Side-chain recognition between a minibinder and an ABC transporter ATP-binding protein

The target, an inner membrane ABC transporter ATP-binding protein from Enterobacteriaceae, or possibly one domain of it: MSQTPLIKSGLLKEIICKALPLPVDDKSLSEVLHQVGLGKLAARIHDHDRWGDILSSGEKQRIALARLILRRPKWIFLDETTSHLEEQEAIRLLRLVREKLPTSGVIMVTHQPGVWNLADDICDISTVL

The starting design, a 63-residue minibinder: MLDKTSDYILKNNGFILKPKDYDYEIDITLDKDEKEATLDIFRKPKGGDEPPRRARLRFRLPQ

The predicted pose of the binder on its target:
């Protein structure tokens, strides 16, 4: 399953929380938004706007990680999910995901070398193809 | 080249694939109990000169 959401227009809370298995109250959503570095959006979760046009690629990536924390999946597949974020911020966010979801299995594809150091196992895709 | 299948026990800090500068697709399948994840990786041929290649990686959680 894709871990990167397609962000469209509409109500921000509904866009972030679409297809999540459990309802998310405003406090929980605001807290996760702060944790992923989107605290400025916490006051706007009930705003209707063209969010796909307003949000940067990095902000969309942070929303994808917020959705993972809220969804609490057993398996996490990340395909370049931090590629538009600075390396140290990517490291911080991936550590946050591991702290929030310590029993989830994580498989990630990324070009960011600093992120490689977070994993137990690293495999060059060319060696498996 | 030949299809490859590799089996892993997924450790707590996860598994990273380093991508390359070519087109590929990854199809992900979970078994019904979500205890095993299968990644089927397909390298798309560029311009028809390279043969298609496929690998299968299977991951299990340690518990």
């Amino acid at each position: 399953m894709s871990q990167t959401p397609l962000i469209k227009s509409g109500l921000l809370k509904e866009i972030i929380c679409k297809a999540l298995p459990l309802p998310v109250d405003d406090k929980s959503l605001s807290e996760v938004l702060h944790q992923v570095g989107l605290g400025k959006l916490a006051a706007r979760i009930h705003d209707h706007d063209r969010w796909g046009d307003i949000l940067s690629s990095g902000e969309k990536q942070r929303i994808a990680l917020a959705r993972l924390i809220l969804r609490r999946p057993k398996w996490i597949f990340l395909d370049e999910t931090t590629s538009h974020l600075e390396e140290q911020e990517a490291i911080r966010l991936l550590r946050l995901v591991r702290e929030k979801l310590p029993t989830s299995g994580v498989i990630m594809v990324t070009h960011q070398p600093g992120v490689w150091n977070l994993a137990d196992d690293i495999c060059d895709i060319s060696t498996v193809l | 080249m030949l299809d490859k299948t590799s089996d892993y026990i997924l450790k707590n800090n996860g598994f990273i694939l380093k991508p390359k500068d070519y087109d590929y697709e990854i199809d992900i399948t979970l078994d019904k109990d979500e205890k095993e994840a299968t990644l089927d990786i397909f390298r798309k041929p560029k311009g028809g000169d390279e043969p298609p290649r496929r690998a299968r990686l299977r991951f299990r959680l340690p518990q």

The site lies in the target's C-terminal half, so residues numbered above 63 are always the target's, and lower numbers are the binder's unless stated otherwise. The binder's second strand, Gly14 to Lys18, runs between two target strands, hydrogen bonding to the backbone of Val106 and Met108 on one side and Asp121 and Cys123 on the other. Other binder strands cover Trp75, Phe77 and the target's tail, Ile125 to Leu129. All structures and effects here are computed by comparing predicted interfaces, and none is measured. Each mutant is made from the baseline, the best design so far.

The P19A/Y22L mutant is predicted to bind about as well as the baseline. Pro19, just past the second strand, lies against Val109, Thr110 and His111. Alanine touches only Thr110 but forms a backbone hydrogen bond with it, as proline's nitrogen cannot, while Leu22 moves against Ser126. Gains and losses may cancel, and neither change is kept.

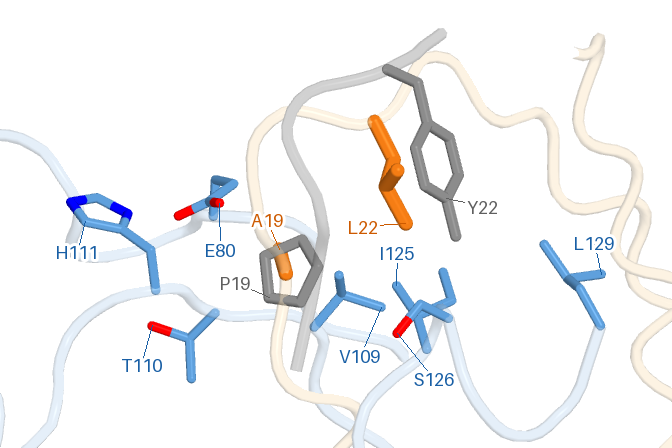
P19A/Y22L near target Val109, Thr110, His111 and Ser126, with old side chains gray, new ones orange and target residues blue. Throughout, dashed lines are the polar contacts of just the one model drawn; the text follows the consensus of the predictions, so the two can differ.

For this binder, N13F is predicted to hinder binding severely. Asn13, in the loop entering the second strand, hydrogen bonds to Asp120 through both side chain and backbone. A phenyl ring cannot replace the amide as a partner for a carboxylate. This may explain the loss, but the mutant's placement is too uncertain to show new contacts.

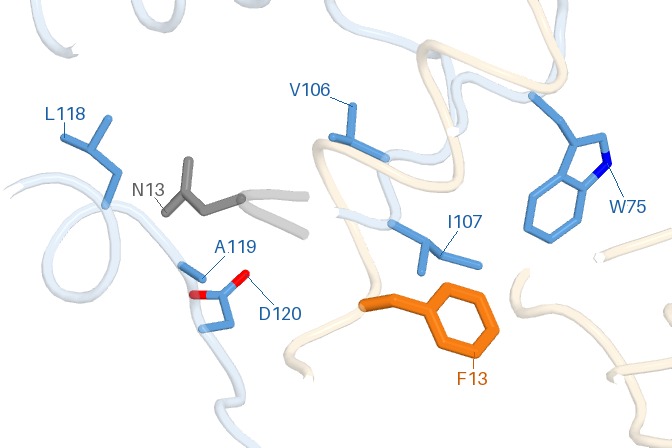
N13F laid onto the earlier pose, near target Ala119 and Asp120.

Predicted binding of P19S/I41W falls below the baseline. Ser19 retains only His111, and the bulky Trp41, on the fourth strand, keeps Ile125 but loses Leu129. Backbone hydrogen bonds from residues 12 to 14 to Asp120 also disappear. Either change could be responsible.

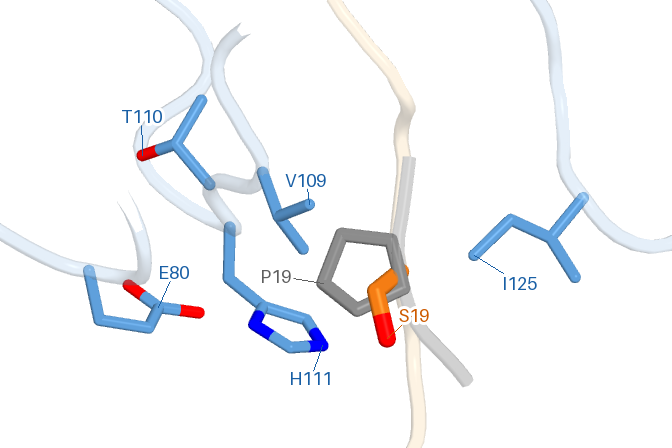
P19S near target Val109, Thr110 and His111.

I16E is computed to be strongly detrimental. Ile16 rests among Thr110, Val115, Trp116, Ala119 and Ile122, a largely nonpolar pocket. Glutamate holds no lasting target contact, and the binder adopts a different pose. The likely cause is the cost of stripping water from a charge that has no partner in the pocket.

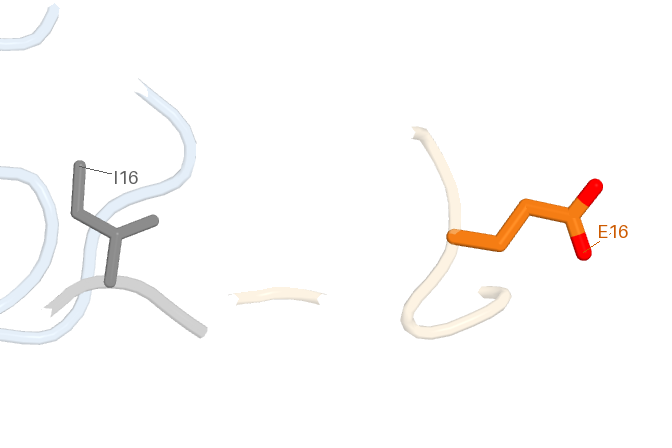
I16E, with the old binder laid onto the new pose and no target residue close enough to draw.

The pair L10F/K18R is expected to hinder binding. Phe10, in a loop, meets the same residues as leucine, Trp75 and Gly105 to Ile107. Arg18 forms a salt bridge with Asp124 but loses side-chain contact with Cys123, and Leu30 and Ala37 leave Phe77. The new charge pair does not secure a better interface overall.

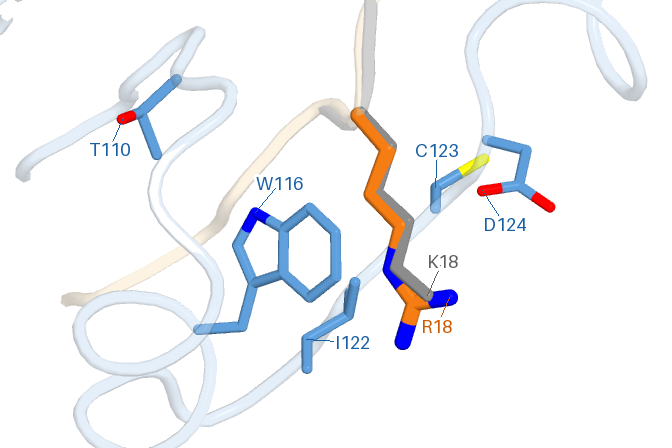
K18R near target Trp116, Ile122 and Asp124.

The L10T/P19K mutant underperforms the baseline in predicted binding. Threonine, shorter and more polar than leucine, no longer reaches Val106 or Ile107. Lys19 gains a backbone hydrogen bond with Thr110, but its side chain meets only Val109. Thinner packing at either position could account for the decline.

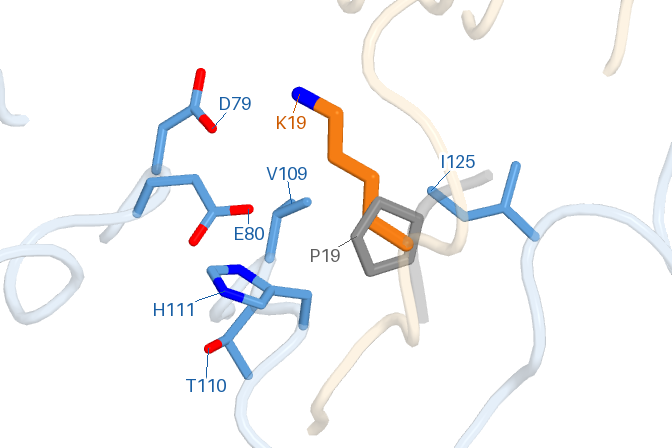
P19K near target Val109, Thr110 and His111.

For F15R, the predicted effect is highly detrimental. Phe15 bonds to the backbone of Val106 and Met108 while its ring lies on Asp121 and Cys123. Arginine might seem a match for Asp121, yet it makes no persistent contact and the binder shifts. A flexible, charged side chain appears unsuited to the middle of this paired strand.

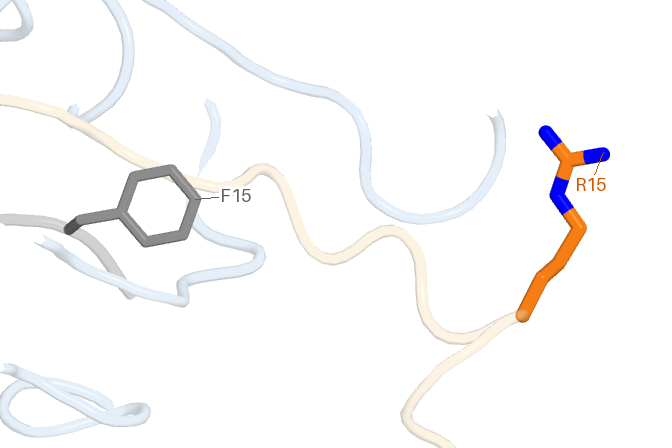
F15R, with the old binder laid onto the new pose and no target residue near enough to show.

G14L/A37M is predicted to help binding. Gly14 offers only backbone hydrogen bonds, to Asp120 and Asp121. Leucine gives these up and reaches into a mostly hydrophobic pocket formed by Leu94, Arg98, Val106, Leu118 and Ala119, while neighboring Asn13 now bonds to the backbone of Pro102 and Val106. On the fourth strand, Met37 keeps Trp75 and exchanges Phe77 for Ile107. Burial of more nonpolar surface is a plausible explanation, although the two contributions cannot be separated. Both changes enter the baseline.

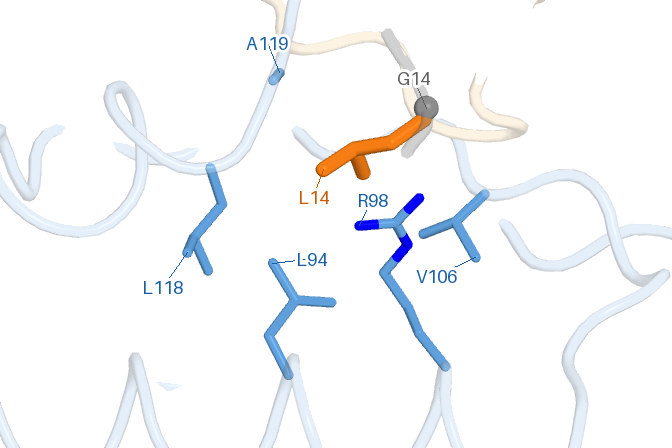
G14L among target Leu94, Arg98, Val106, Leu118 and Ala119.

The modelled binding of I16V/L17N falls far short of this new baseline. Originally Ile16 pairs with Asp121 and Cys123, and Leu17 with Met108 and Thr110. Now Val16 takes over the partners of Leu17, and Asn17 bonds to Cys123, Asp124 and Ile125. The strand appears to have slipped by one residue, perhaps because a smaller side chain and a polar one hold its register poorly.

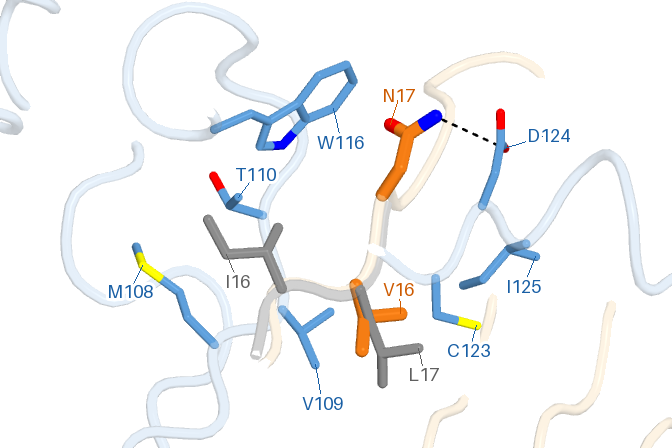
I16V/L17N between target Met108 to Thr110 and Cys123 to Ile125.

The computed verdict on F15V/R54A is unfavorable. Val15 preserves the backbone pairing but loses Cys123, and Ile16 loses Val115. Position 54 only grazes Leu129 with either side chain, so the missing ring is the likelier cause, though an effect on the binder's own fold is possible.

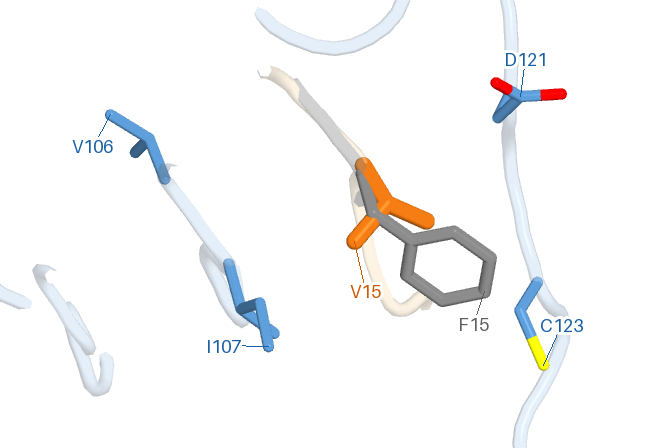
F15V near target Ile107, Asp121 and Cys123.

L61R is predicted to be neutral for binding. Leu61, near the binder's C terminus, touches Lys74, Trp75 and Gly105. Arginine keeps Trp75 and Gly105, adds Ser104 and hydrogen bonds to the Thr103 backbone. Its aliphatic stem can probably stand in for leucine at this edge. Leucine is retained.

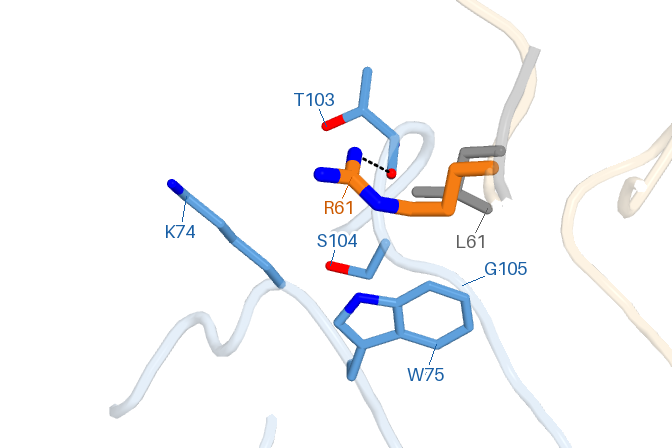
L61R near target Trp75, Thr103, Ser104 and Gly105.

Predicted binding of K4M/K18Y parallels the baseline. Met4, on the first strand, settles against Val128. Tyr18 trades Ile122 and Asp124 for His111, while preserving contact with Trp116 and the backbone bonds to Cys123 and Ile125. A ring seems an acceptable substitute for the lysine stem in this pairing, but neither change is adopted.

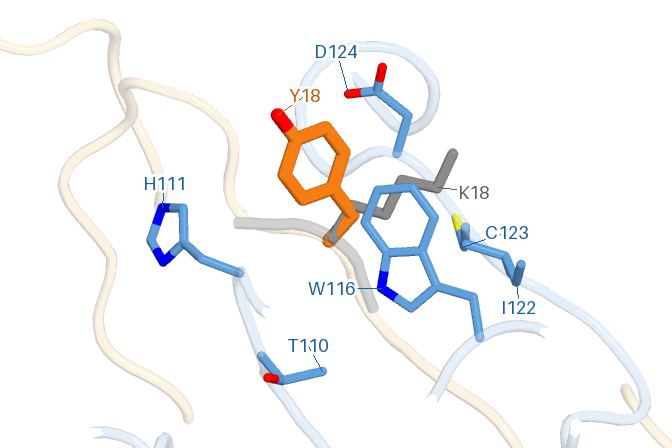
K18Y near target His111, Trp116 and Cys123.

K20R is computed to be inconsequential. Lys20, in the loop after the second strand, lies along Asp124, Ile125 and Ser126. Arginine adds a salt bridge to Asp124 and a hydrogen bond to Ser126. Such bonds may gain little where water competes for the same groups, and lysine stays.

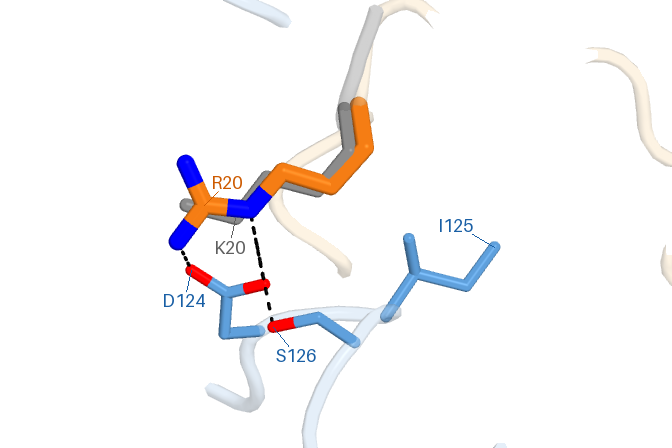
K20R beside target Asp124, Ile125 and Ser126.

For this binder, F15W/E34L is expected to weaken binding. Trp15 has the same partners as phenylalanine, but Leu14 loses Leu94 and Leu39 loses Ile107. Leu34, in a loop, keeps a backbone hydrogen bond to Trp75 and drops the one to Lys74. The larger ring may displace its neighbors, although the change at 34 could equally contribute.

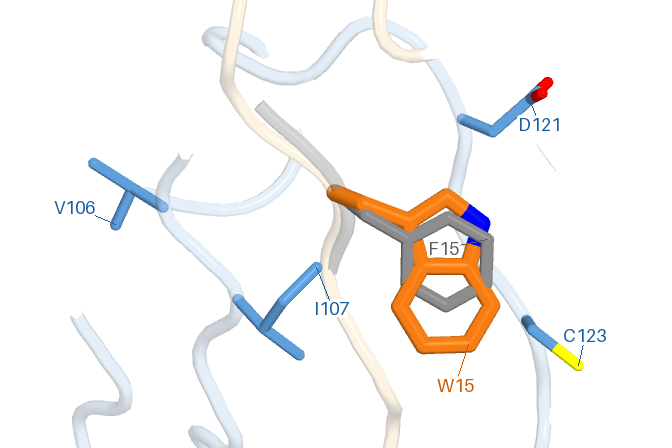
F15W near target Ile107, Asp121 and Cys123.

The I9Y/K18G mutant is predicted to bind far less well than the baseline. Ile9 scarcely reaches Asp121, and tyrosine finds no stable partner. Gly18 loses the packing against Trp116, Ile122 and Asp124, along with the backbone bond to Ile125, and Pro19 leaves Val109 and Thr110. Glycine's flexibility and lack of a side chain probably loosen the strand's end, though Tyr9 may share responsibility.

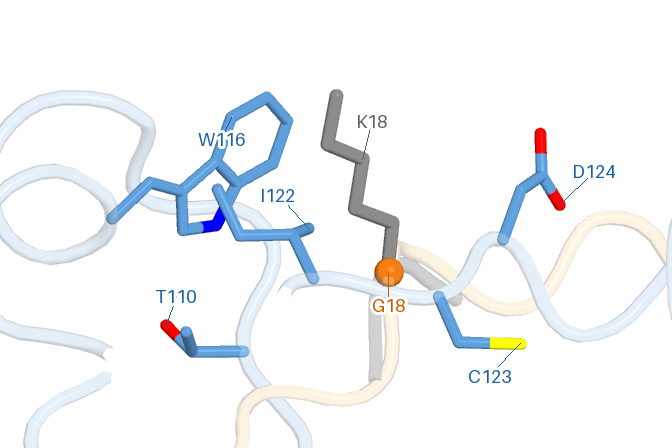
K18G near target Trp116, Ile122 and Asp124.

The predicted effect of L61P is detrimental. Proline keeps Trp75 but loses Lys74 and Gly105. Since arginine is tolerated here, the position seems to need reach or backbone freedom more than a strictly hydrophobic side chain.

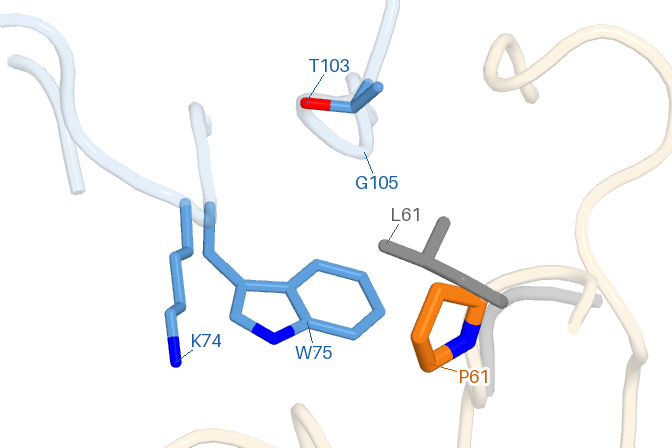
L61P near target Lys74, Trp75 and Gly105.

I28P is predicted to strengthen binding. On the third strand, isoleucine and proline both lie against Phe77. Elsewhere Lys4 engages Thr127 and Val128 and Lys18 regains Cys123, while Leu10 leaves Trp75 and Leu39 leaves Ile107. Proline often disrupts strands, and these contacts do not clearly explain the gain, which may reflect a small adjustment of the sheet. The change joins the baseline.

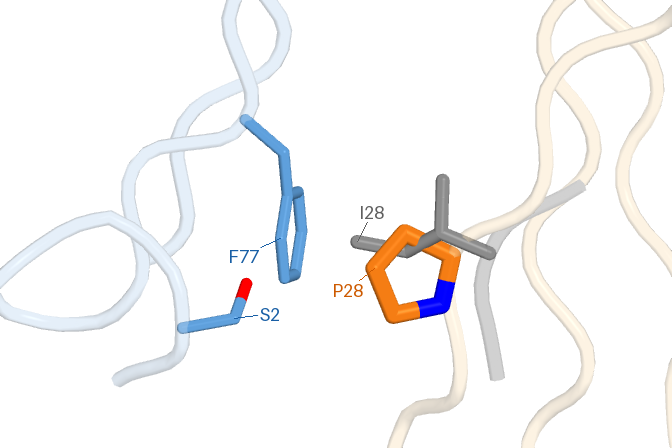
I28P with target Ser2 and Phe77.

In predicted binding, E36I matches the baseline. Both side chains at this loop position only brush Trp75, so the added hydrophobic surface presumably has little to bury itself against. Glutamate is kept.

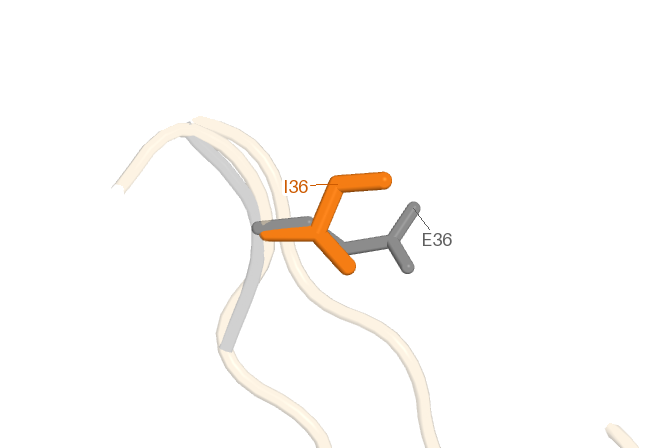
E36I, with no target residue close enough to draw.

The K20Q mutant is computed to make little difference and is not adopted. Glutamine keeps Ser126 and loses Ile125. Together with K20R, this suggests that positive charge at position 20 matters little.

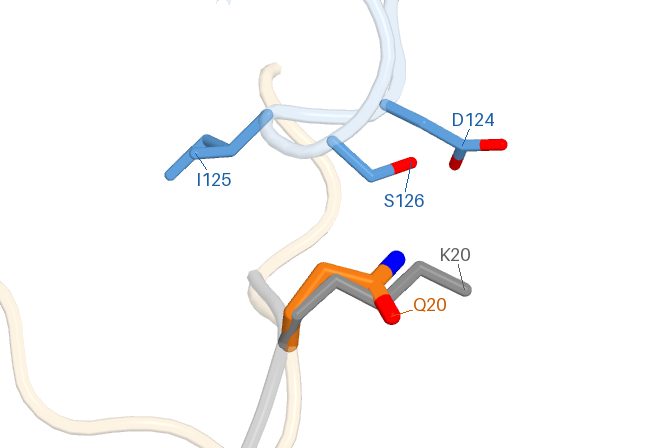
K20Q beside target Asp124, Ile125 and Ser126.

The best design is G14L/I28P/A37M, which has a confidently modelled interface and is predicted to bind far better than the starting design: MLDKTSDYILKNNLFILKPKDYDYEIDPTLDKDEKEMTLDIFRKPKGGDEPPRRARLRFRLPQ

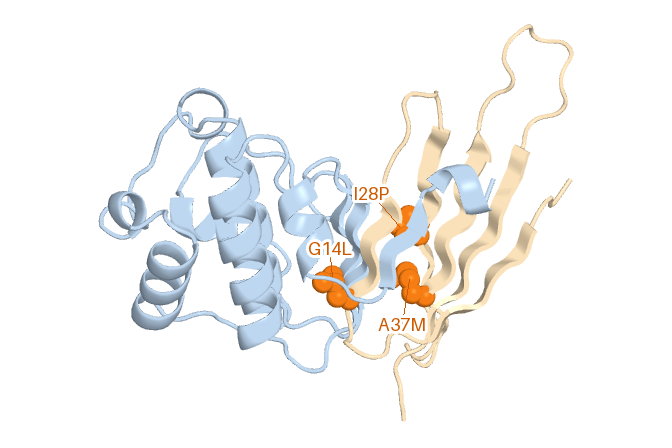
The final complex, with the target pale blue, the binder pale orange and the side chains that differ from the start as orange spheres.

The predictions favor a binder strand paired on both edges with the target's backbone and held in register by nonpolar side chains. Ile16 belongs in the pocket beside Trp116, and phenylalanine is preferred at 15, against Ile107 and Cys123. The best design also has Leu14 reaching toward Leu94 and Leu118, Leu17 on Val109, and a substantial side chain at 18 against Trp116. Asparagine suits the loop at 13. Around this core, Pro28 on Phe77 is favored, as is Met37 on Trp75 and Ile107 when combined with Leu14, and position 61 accepts leucine or arginine.

The predictions argue against arginine at 15, glutamate at 16, phenylalanine at 13 and proline at 61. With less certainty, because they come from paired changes, they also disfavor glycine at 18, asparagine at 17 and valine or tryptophan at 15. Extra polar bonds at 20 and extra hydrophobicity at 36 bring no predicted benefit.